The target is a nuclear transport factor 2 family protein from Bacillaceae.

Target sequence: MKWKTTLGILFTSVFLLAACGNNDKADKSTPKTTEKQTETATSNNTVKTDKPSLKEVKNIPADEKKALLAVTNQYIKAFNEKNLDAYMATISKNPSSFKYEEEKAYTKKVFETMNIIMKPLKIAVIGYKTGNANVYLELKTIVTEKGEHAVRTTRQINTYQKEDGNWKLTSIMAMETK

Starting minibinder sequence: MKEEEENEQLKEVKKEFLKDFPSQLKELEKKIKKLPPGDDIEARVDRALYAFLLRQFKQSEEALLKILEEEENEEEE

Predicted starting complex, target first:
């Protein structure tokens, strides 16, 4: 089935929803962490899922693996801290699957209008060659407002290109888990 | 030899993403259409999360289009 005809959808309504969000401007404080994190720990049935085991690449130099994990963790950390400059520093100035200035503008709006975090559940380097690497992530994305939460889990491949000795994100492929 | 094996894993994972993506996008669009209207906080957090996810799916669509476009250009030569 061809999916090309589904491309030009609902983009405008996404902006309207984010723009209409209420910003109390006091979201930066780290209040108590006594919220109900234990509710998700009751069942351990996820130990044996039908997920295939993804093998981390074996032929990656140790310093390259460390650098790829570091930039991936900085991508997540900067997003969670709402640090736009640090977030954009992990991203290529010439990304292959999105536009740098559009990503910057959208992320700025997300930081201004949402209380949103990403929790990494899995990070694995699944592809590596000189100057190009692919990192697989499973992320739990959480939006919070005044005691209410919405949560979804995604799986994603971050593709990095090495630019002037630094790994920079150039492409994202993301889907919801399950 | 080893590099070719690992390239095959990456190709298989990308192929799974390509295969699953149309149905995943369709399911996300259906969830968005079913979101309740209104200003109550529960509805707002759901709409915000799904708006963020839709944006990520749009980036994935662009990545898939680039892969398909590169394959077409190679065949035309």

All the structures and binding outcomes here are computed predictions; none is a measurement.

Might p.Glu3Gln/p.Lys58Phe be expected to bind more poorly? The binder's Glu3 grazes target Asn59, and its Lys58 hydrogen-bonds to the target's Leu7 backbone. Yes, poorer binding is expected. Gln3 gains a hydrogen bond to target Asn59, but Phe58 finds no lasting partner and the binder shifts. Losing lysine's bond may outweigh the gain.

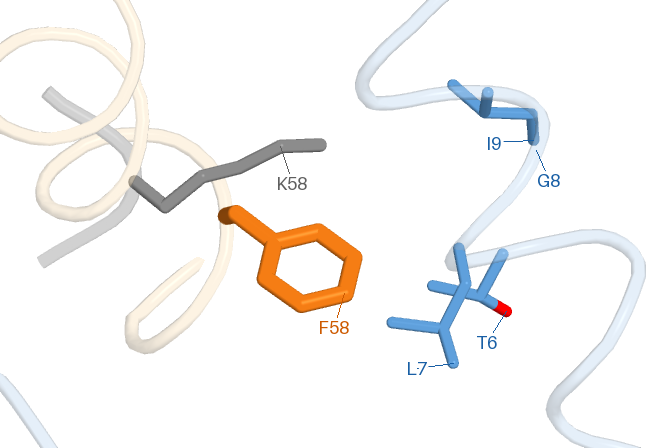
The p.Lys58Phe swap near target Leu7 and Gly8, with the old side chain gray, the new one orange and target residues blue. These views use one predicted model apiece and draw its polar contacts as dashes; the description keeps to bonds found in a majority of the models.

Suppose someone swapped in p.Glu6Arg/p.Leu54Phe. Would that be an upgrade? In helix 1, Glu6 touches target Val57 and hydrogen-bonds to target Asn59 and the Lys58 backbone; in helix 2, Leu54 meets target Leu10. No, the prediction is more of a wash. Arg6 keeps only the Val57 contact and Phe54 loses touch, suggesting the lost contacts are dispensable.

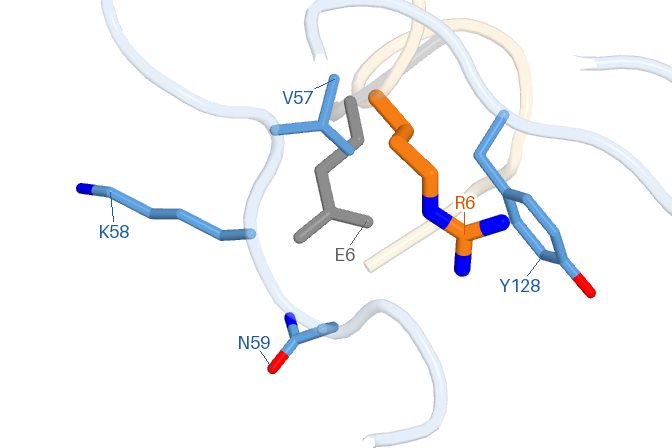
The p.Glu6Arg swap beside target Val57, Lys58 and Asn59.

How does p.Glu6Phe/p.Lys14Tyr/p.Gln24Asn look for binding? Besides Glu6's loop contacts, it affects Lys14, which brushes target Asn134 and Met173, and Gln24, which lies on target Met175 and bonds to the Glu176 backbone. Poor; predicted binding deteriorates. Phe6 moves toward target Tyr128, Tyr14 meets target Met173, and Asn24 detaches, perhaps too short to reach. With the whole binder displaced, blame is hard to assign.

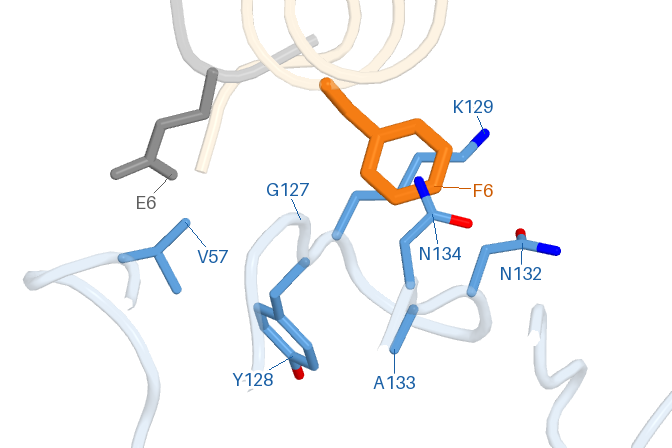
The p.Glu6Phe swap with target Val57, Tyr128, Lys129 and Asn134.

How would you rate p.Glu6Ala/p.Phe17Leu? Glu6 holds the target's Val57 loop, while Phe17 spreads across target Arg155, Gln156, Ile157 and Met173 through Met175. Most likely harmful to predicted binding. Ala6 still touches Val57, but Leu17 reaches only the methionines, and binder Asp20 loses its salt bridge to target Arg155. This broad patch of strand probably needs the ring's surface.

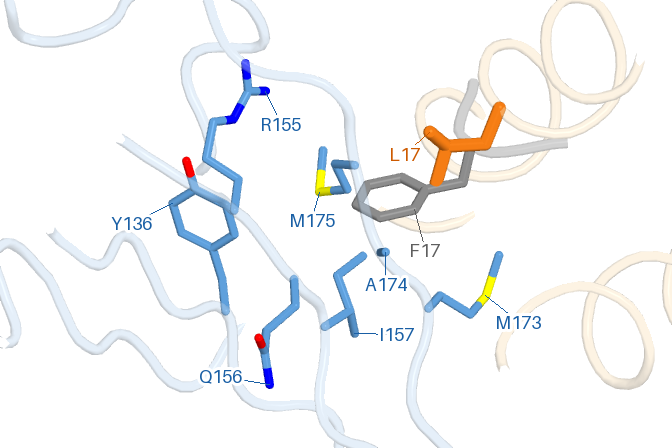
The p.Phe17Leu swap over target Arg155, Ile157, Met173 and Met175.

Should we expect weaker binding from p.Lys14Glu/p.Pro22Arg/p.Leu49Ala? Lys14 is only loosely engaged, Pro22 touches target Trp3, and helix 2's Leu49 covers target Thr141, Val143 and Ala150 through Arg152. Yes, binding is predicted to weaken. Glu14 stays marginal, Arg22 makes no lasting contact, and Ala49 retains just Val143 and Arg152. A methyl group probably leaves this largely nonpolar site underfilled.

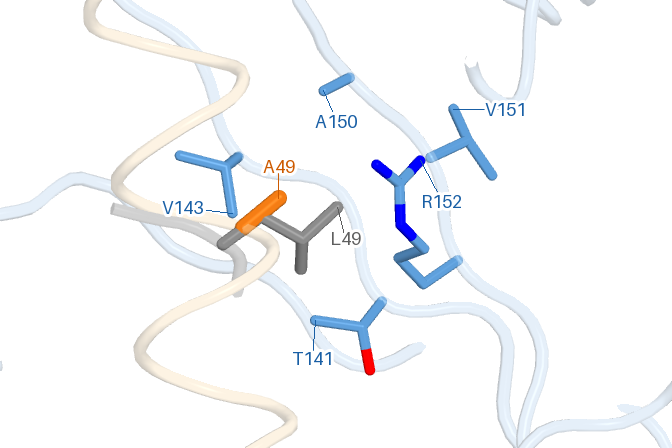
The p.Leu49Ala swap against target Thr141, Val143, Ala150 and Arg152.

Would swapping in p.Arg55His/p.Glu61Gln be an upgrade? Arg55, in helix 2, forms a salt bridge with target Glu103 and leans on target Tyr106; Glu61 touches target Trp3. Yes, a predicted upgrade, and this design becomes the parent. His55 hydrogen-bonds to Glu103 while staying against Tyr106, and Gln61 bonds to the target's Leu7 backbone. A compact polar ring may suit that acidic and aromatic pair, though either swap could be responsible.

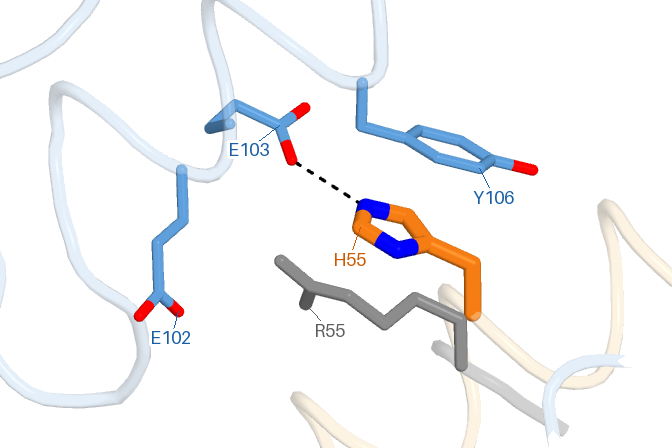
The p.Arg55His swap beside target Glu103 and Tyr106.

What is the binding outlook for p.Asp20Phe/p.Leu54Ile? Asp20 pairs with target Arg155 and touches target Met175, while Leu54 now just skims target Val14. Poor; modelled binding declines. Phe20 keeps Met175 but cannot form the salt bridge, Ile54 is unengaged, and binder Phe21 and Gln24 slip off Met175. The acid may help hold helix 1 in register.

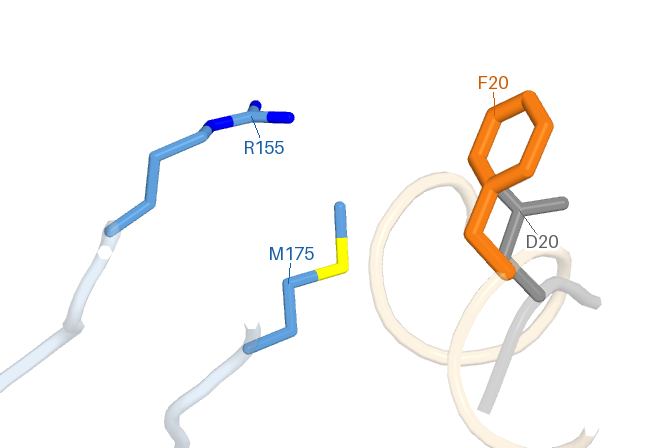
The p.Asp20Phe swap near target Arg155 and Met175.

How does p.Glu16Phe/p.His55Trp rate? Glu16 lightly contacts target Arg155 and Met175, and His55 sits against target Glu103 and Tyr106. Very harmful, most likely: predicted binding falls steeply. No reliable bound arrangement emerges, so there are no new contacts to read. Tryptophan may be too bulky for histidine's place, but Phe16 could also contribute.

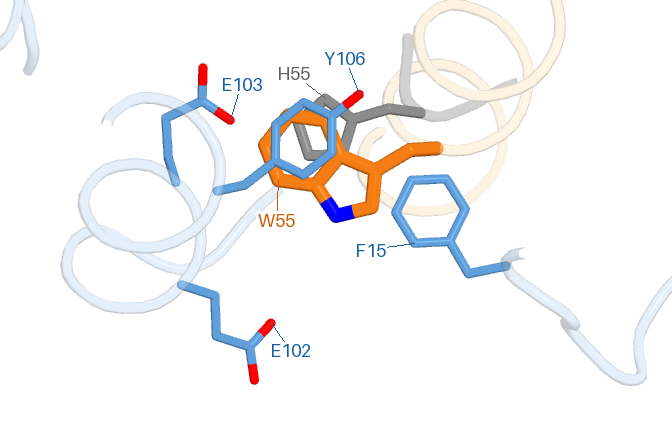
The p.His55Trp swap laid onto the parent's pose, near target Glu103 and Tyr106.

Might p.Val45Glu/p.Leu68Phe bind less well? Val45, early in helix 2, nestles into the target hairpin running from Val143 to Ala150, and Leu68 touches target Lys4. Yes, poorer binding is expected. Glu45 bonds to the backbone of target Glu145 and Lys146, Phe68 meets target Ala18, and the binder moves. An acid so close to target Glu145 and Glu148 may cost more than those bonds repay.

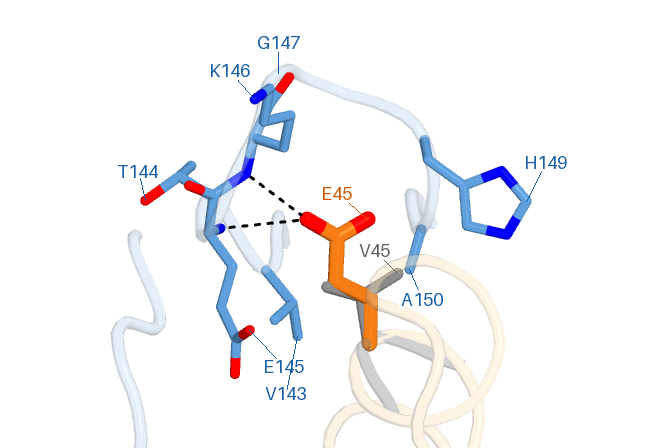
The p.Val45Glu swap among target Val143, Glu145, Lys146 and His149, with the old binder laid onto the new pose.

Suppose we swap in p.Val45Ala/p.Gln59Lys: is that an upgrade? Val45 occupies that same hairpin, and Gln59 touches target Phe98 and hydrogen-bonds to target Glu103. No, it is predicted to be a wash. Ala45 keeps only target Glu145 and His149, while Lys59 forms a salt bridge with Glu103 and adds target Ile172. Both swaps may be tolerated, or a loss and a gain may cancel.

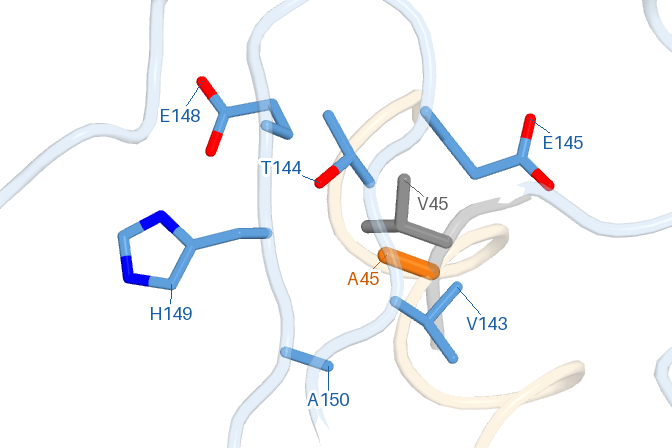
The p.Val45Ala swap with target Val143, Glu145 and His149.

How does p.Glu5Arg/p.Leu53Pro/p.Gln61Met look? Glu5 grazes target Lys55, Leu53 rests on target Arg152, and Gln61 bonds to the target's Leu7 backbone. Very poor; predicted binding deteriorates sharply, and the binder has no trustworthy placement. Proline is the natural suspect, since it lacks the backbone hydrogen needed in the middle of helix 2, though its effect is not isolated.

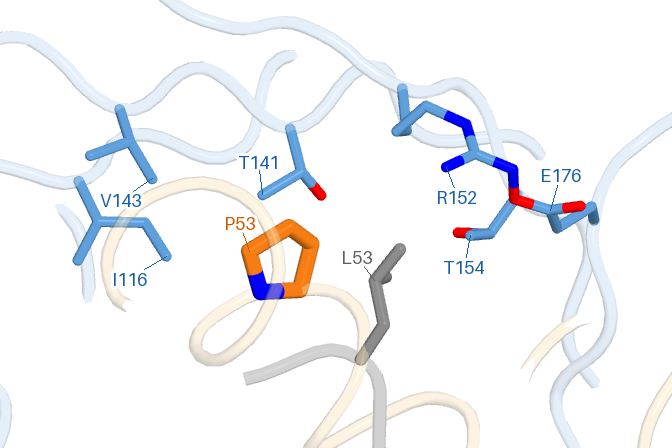
The p.Leu53Pro swap laid onto the parent's pose, near target Thr141, Arg152 and Thr154.

What rating does p.Leu10Glu/p.Ile32Met/p.Leu68Val earn? Leu10, in helix 1, lies against target Ile126 and Asn134, Ile32 has no regular partner, and Leu68 touches target Lys4. Harmful to predicted binding, most likely. Glu10 hydrogen-bonds to Asn134 but gives up Ile126, and neither Met32 nor Val68 engages. A polar bond seems a poor trade for that hydrophobic contact.

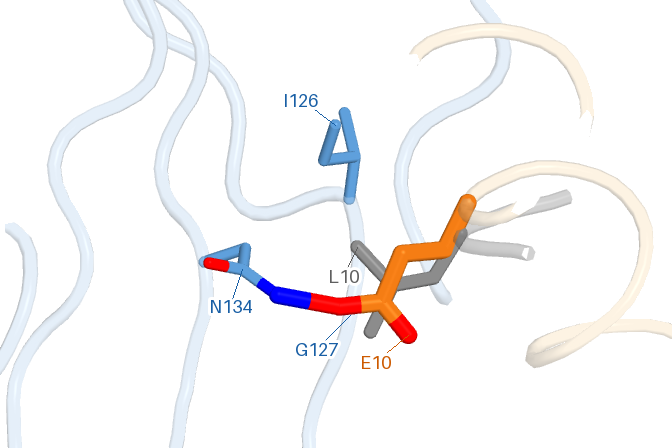
The p.Leu10Glu swap beside target Ile126 and Asn134.

Would p.Glu6Leu/p.His55Ile/p.Gln61Trp be expected to bind more poorly? The outgoing residues hydrogen-bond, respectively, to the target's Lys58 backbone, Glu103 and Leu7 backbone. Yes, far poorer binding is expected. Leu6 touches target Val57, Ile55 target Tyr106, and Trp61 target Phe11, but those bonds are gone. Since an earlier design tolerates losing position 6's bonds, leaving Glu103 without its partner at 55 is a likelier cause.

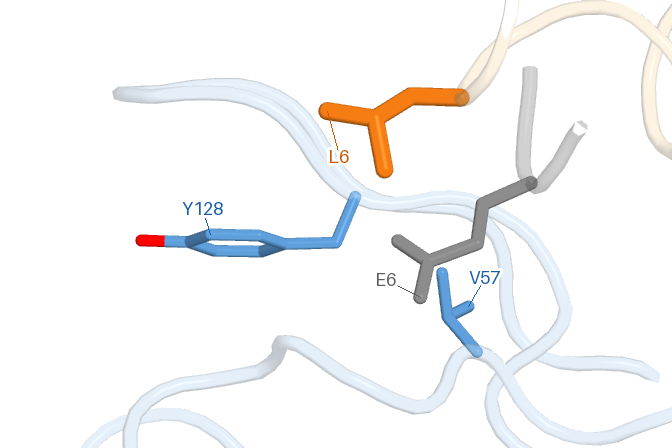
The p.Glu6Leu swap near target Val57 and Tyr128, with the old binder laid onto the new pose.

If someone swapped in p.Lys14Tyr/p.Ile41Asp/p.Ala48Lys, would binding get an upgrade? Lys14 touches target Met173, Ile41 lies on target Glu145, Lys146 and Glu148, and Ala48 meets target Met114. Yes, an upgrade is predicted, making this the new parent. Tyr14 spans target Ile157 and Met173 and hydrogen-bonds to target Asn134. Lys48 keeps Met114, bonds to the target's Thr113 backbone and forms a salt bridge with Glu145, while Asp41 nearly lets go. The longer reach at 14 and 48 plausibly helps, although Tyr14 also appears in an earlier, poorer design, so its partners matter.

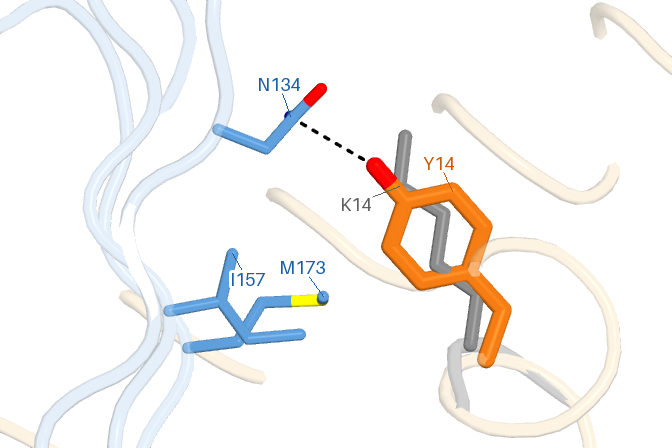
The p.Lys14Tyr swap with target Asn134, Ile157 and Met173.

What are the prospects for p.Leu10Phe/p.Lys31Glu/p.Tyr50Trp? Leu10 contacts target Ile126 and Asn134, Lys31 sits near the like-charged target Arg152, and Tyr50 hydrogen-bonds to that arginine. Very poor; modelled binding drops heavily. Glu31 gains a salt bridge to Arg152, but Trp50 touches it without bonding, and Phe10 trades Ile126 for target Ile157. The larger rings may push the binder out of place, as its Glu6 and Gln9 lose their backbone bonds to the target.

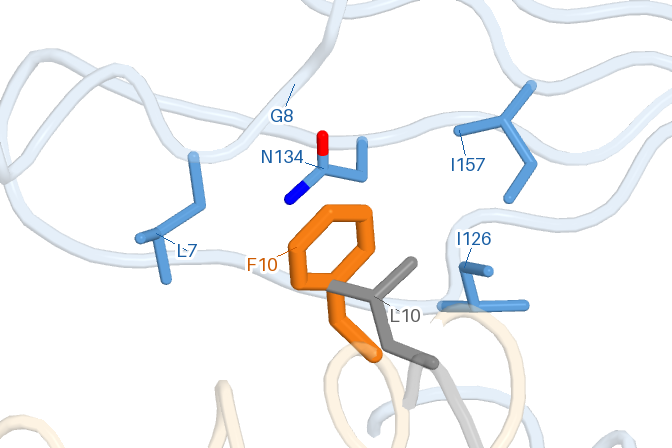
The p.Leu10Phe swap among target Ile126, Asn134 and Ile157.

How would you grade p.Ser60Lys/p.Glu62Phe? Ser60, in helix 2, tucks against target Met173 and bonds to the Ala174 backbone; Glu62 touches target Ser97. Most likely very harmful to predicted binding. Lys60 turns toward target Phe98 and Ile172, Phe62 loses contact, and binder Ala63 and Lys66 come away. Lysine probably cannot fit where serine lets the helix approach so closely.

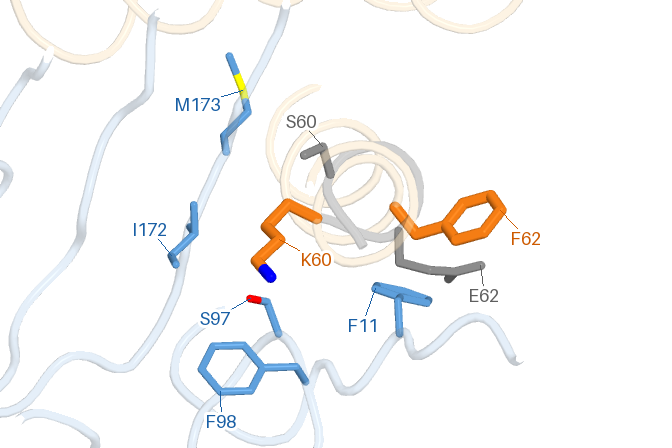
The p.Ser60Lys/p.Glu62Phe swaps near target Ser97, Phe98, Ile172 and Met173, with the old binder laid onto the new pose.

Might p.Glu6Lys/p.Asp46Asn/p.Lys66Arg weaken binding? Glu6 touches target Val57 and bonds to the Lys58 backbone, Asp46 skims target Ala150, and Lys66 meets target Ser96. No; predicted binding is similar, and the parent stays. Lys6 keeps only Val57, Asn46 remains marginal, and Arg66 adds a bond to Ser96's backbone. These peripheral sites appear to accept such polar substitutes.

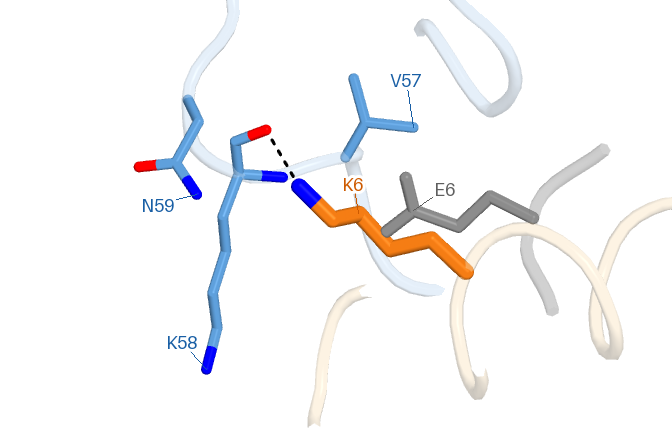
The p.Glu6Lys swap beside target Val57, Lys58 and Asn59.

The best design overall carries p.Lys14Tyr/p.Ile41Asp/p.Ala48Lys/p.Arg55His/p.Glu61Gln and is predicted to bind far better than the starting binder, with a confidently modelled interface.

Its sequence: MKEEEENEQLKEVYKEFLKDFPSQLKELEKKIKKLPPGDDDEARVDRKLYAFLLHQFKQSQEALLKILEEEENEEEE

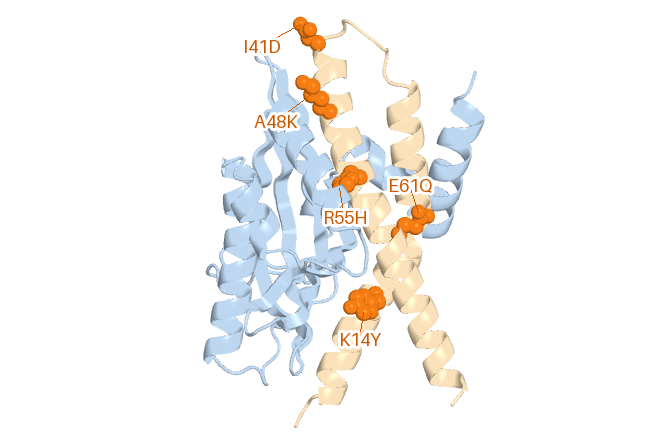
The whole final complex, with the target pale blue, the binder pale orange and side chains that differ from the start as orange spheres.

So what does this target want? The swaps all come in groups, so these preferences are inferences. On helix 1, the predictions favor hydrophobic cover for the target's strands: Leu10 on Ile126, Phe17 across Ile157, Met173 and Met175, and Tyr14 adding a hydrogen bond to Asn134. Polar anchors border that patch, with binder Asp20 at target Arg155 and binder Gln24 at the target's Glu176 backbone.

On helix 2, they favor a small nonpolar residue at 45, a lysine at 48 facing target Glu145, and a full-sized aliphatic residue at 49. Binder Tyr50 and Leu53 meet target Arg152, and the untested Phe52 fits against target Phe79 and Ile116. Target Glu103 is best served by hydrogen-bond donors, histidine at 55 and glutamine or lysine at 59, while position 60 should stay as small as serine.

The predictions disfavor acids at binder positions 10 and 45, smaller side chains at 17 and 49, bulkier replacements at 10, 50 and 60, tryptophan or isoleucine at 55, and proline within helix 2.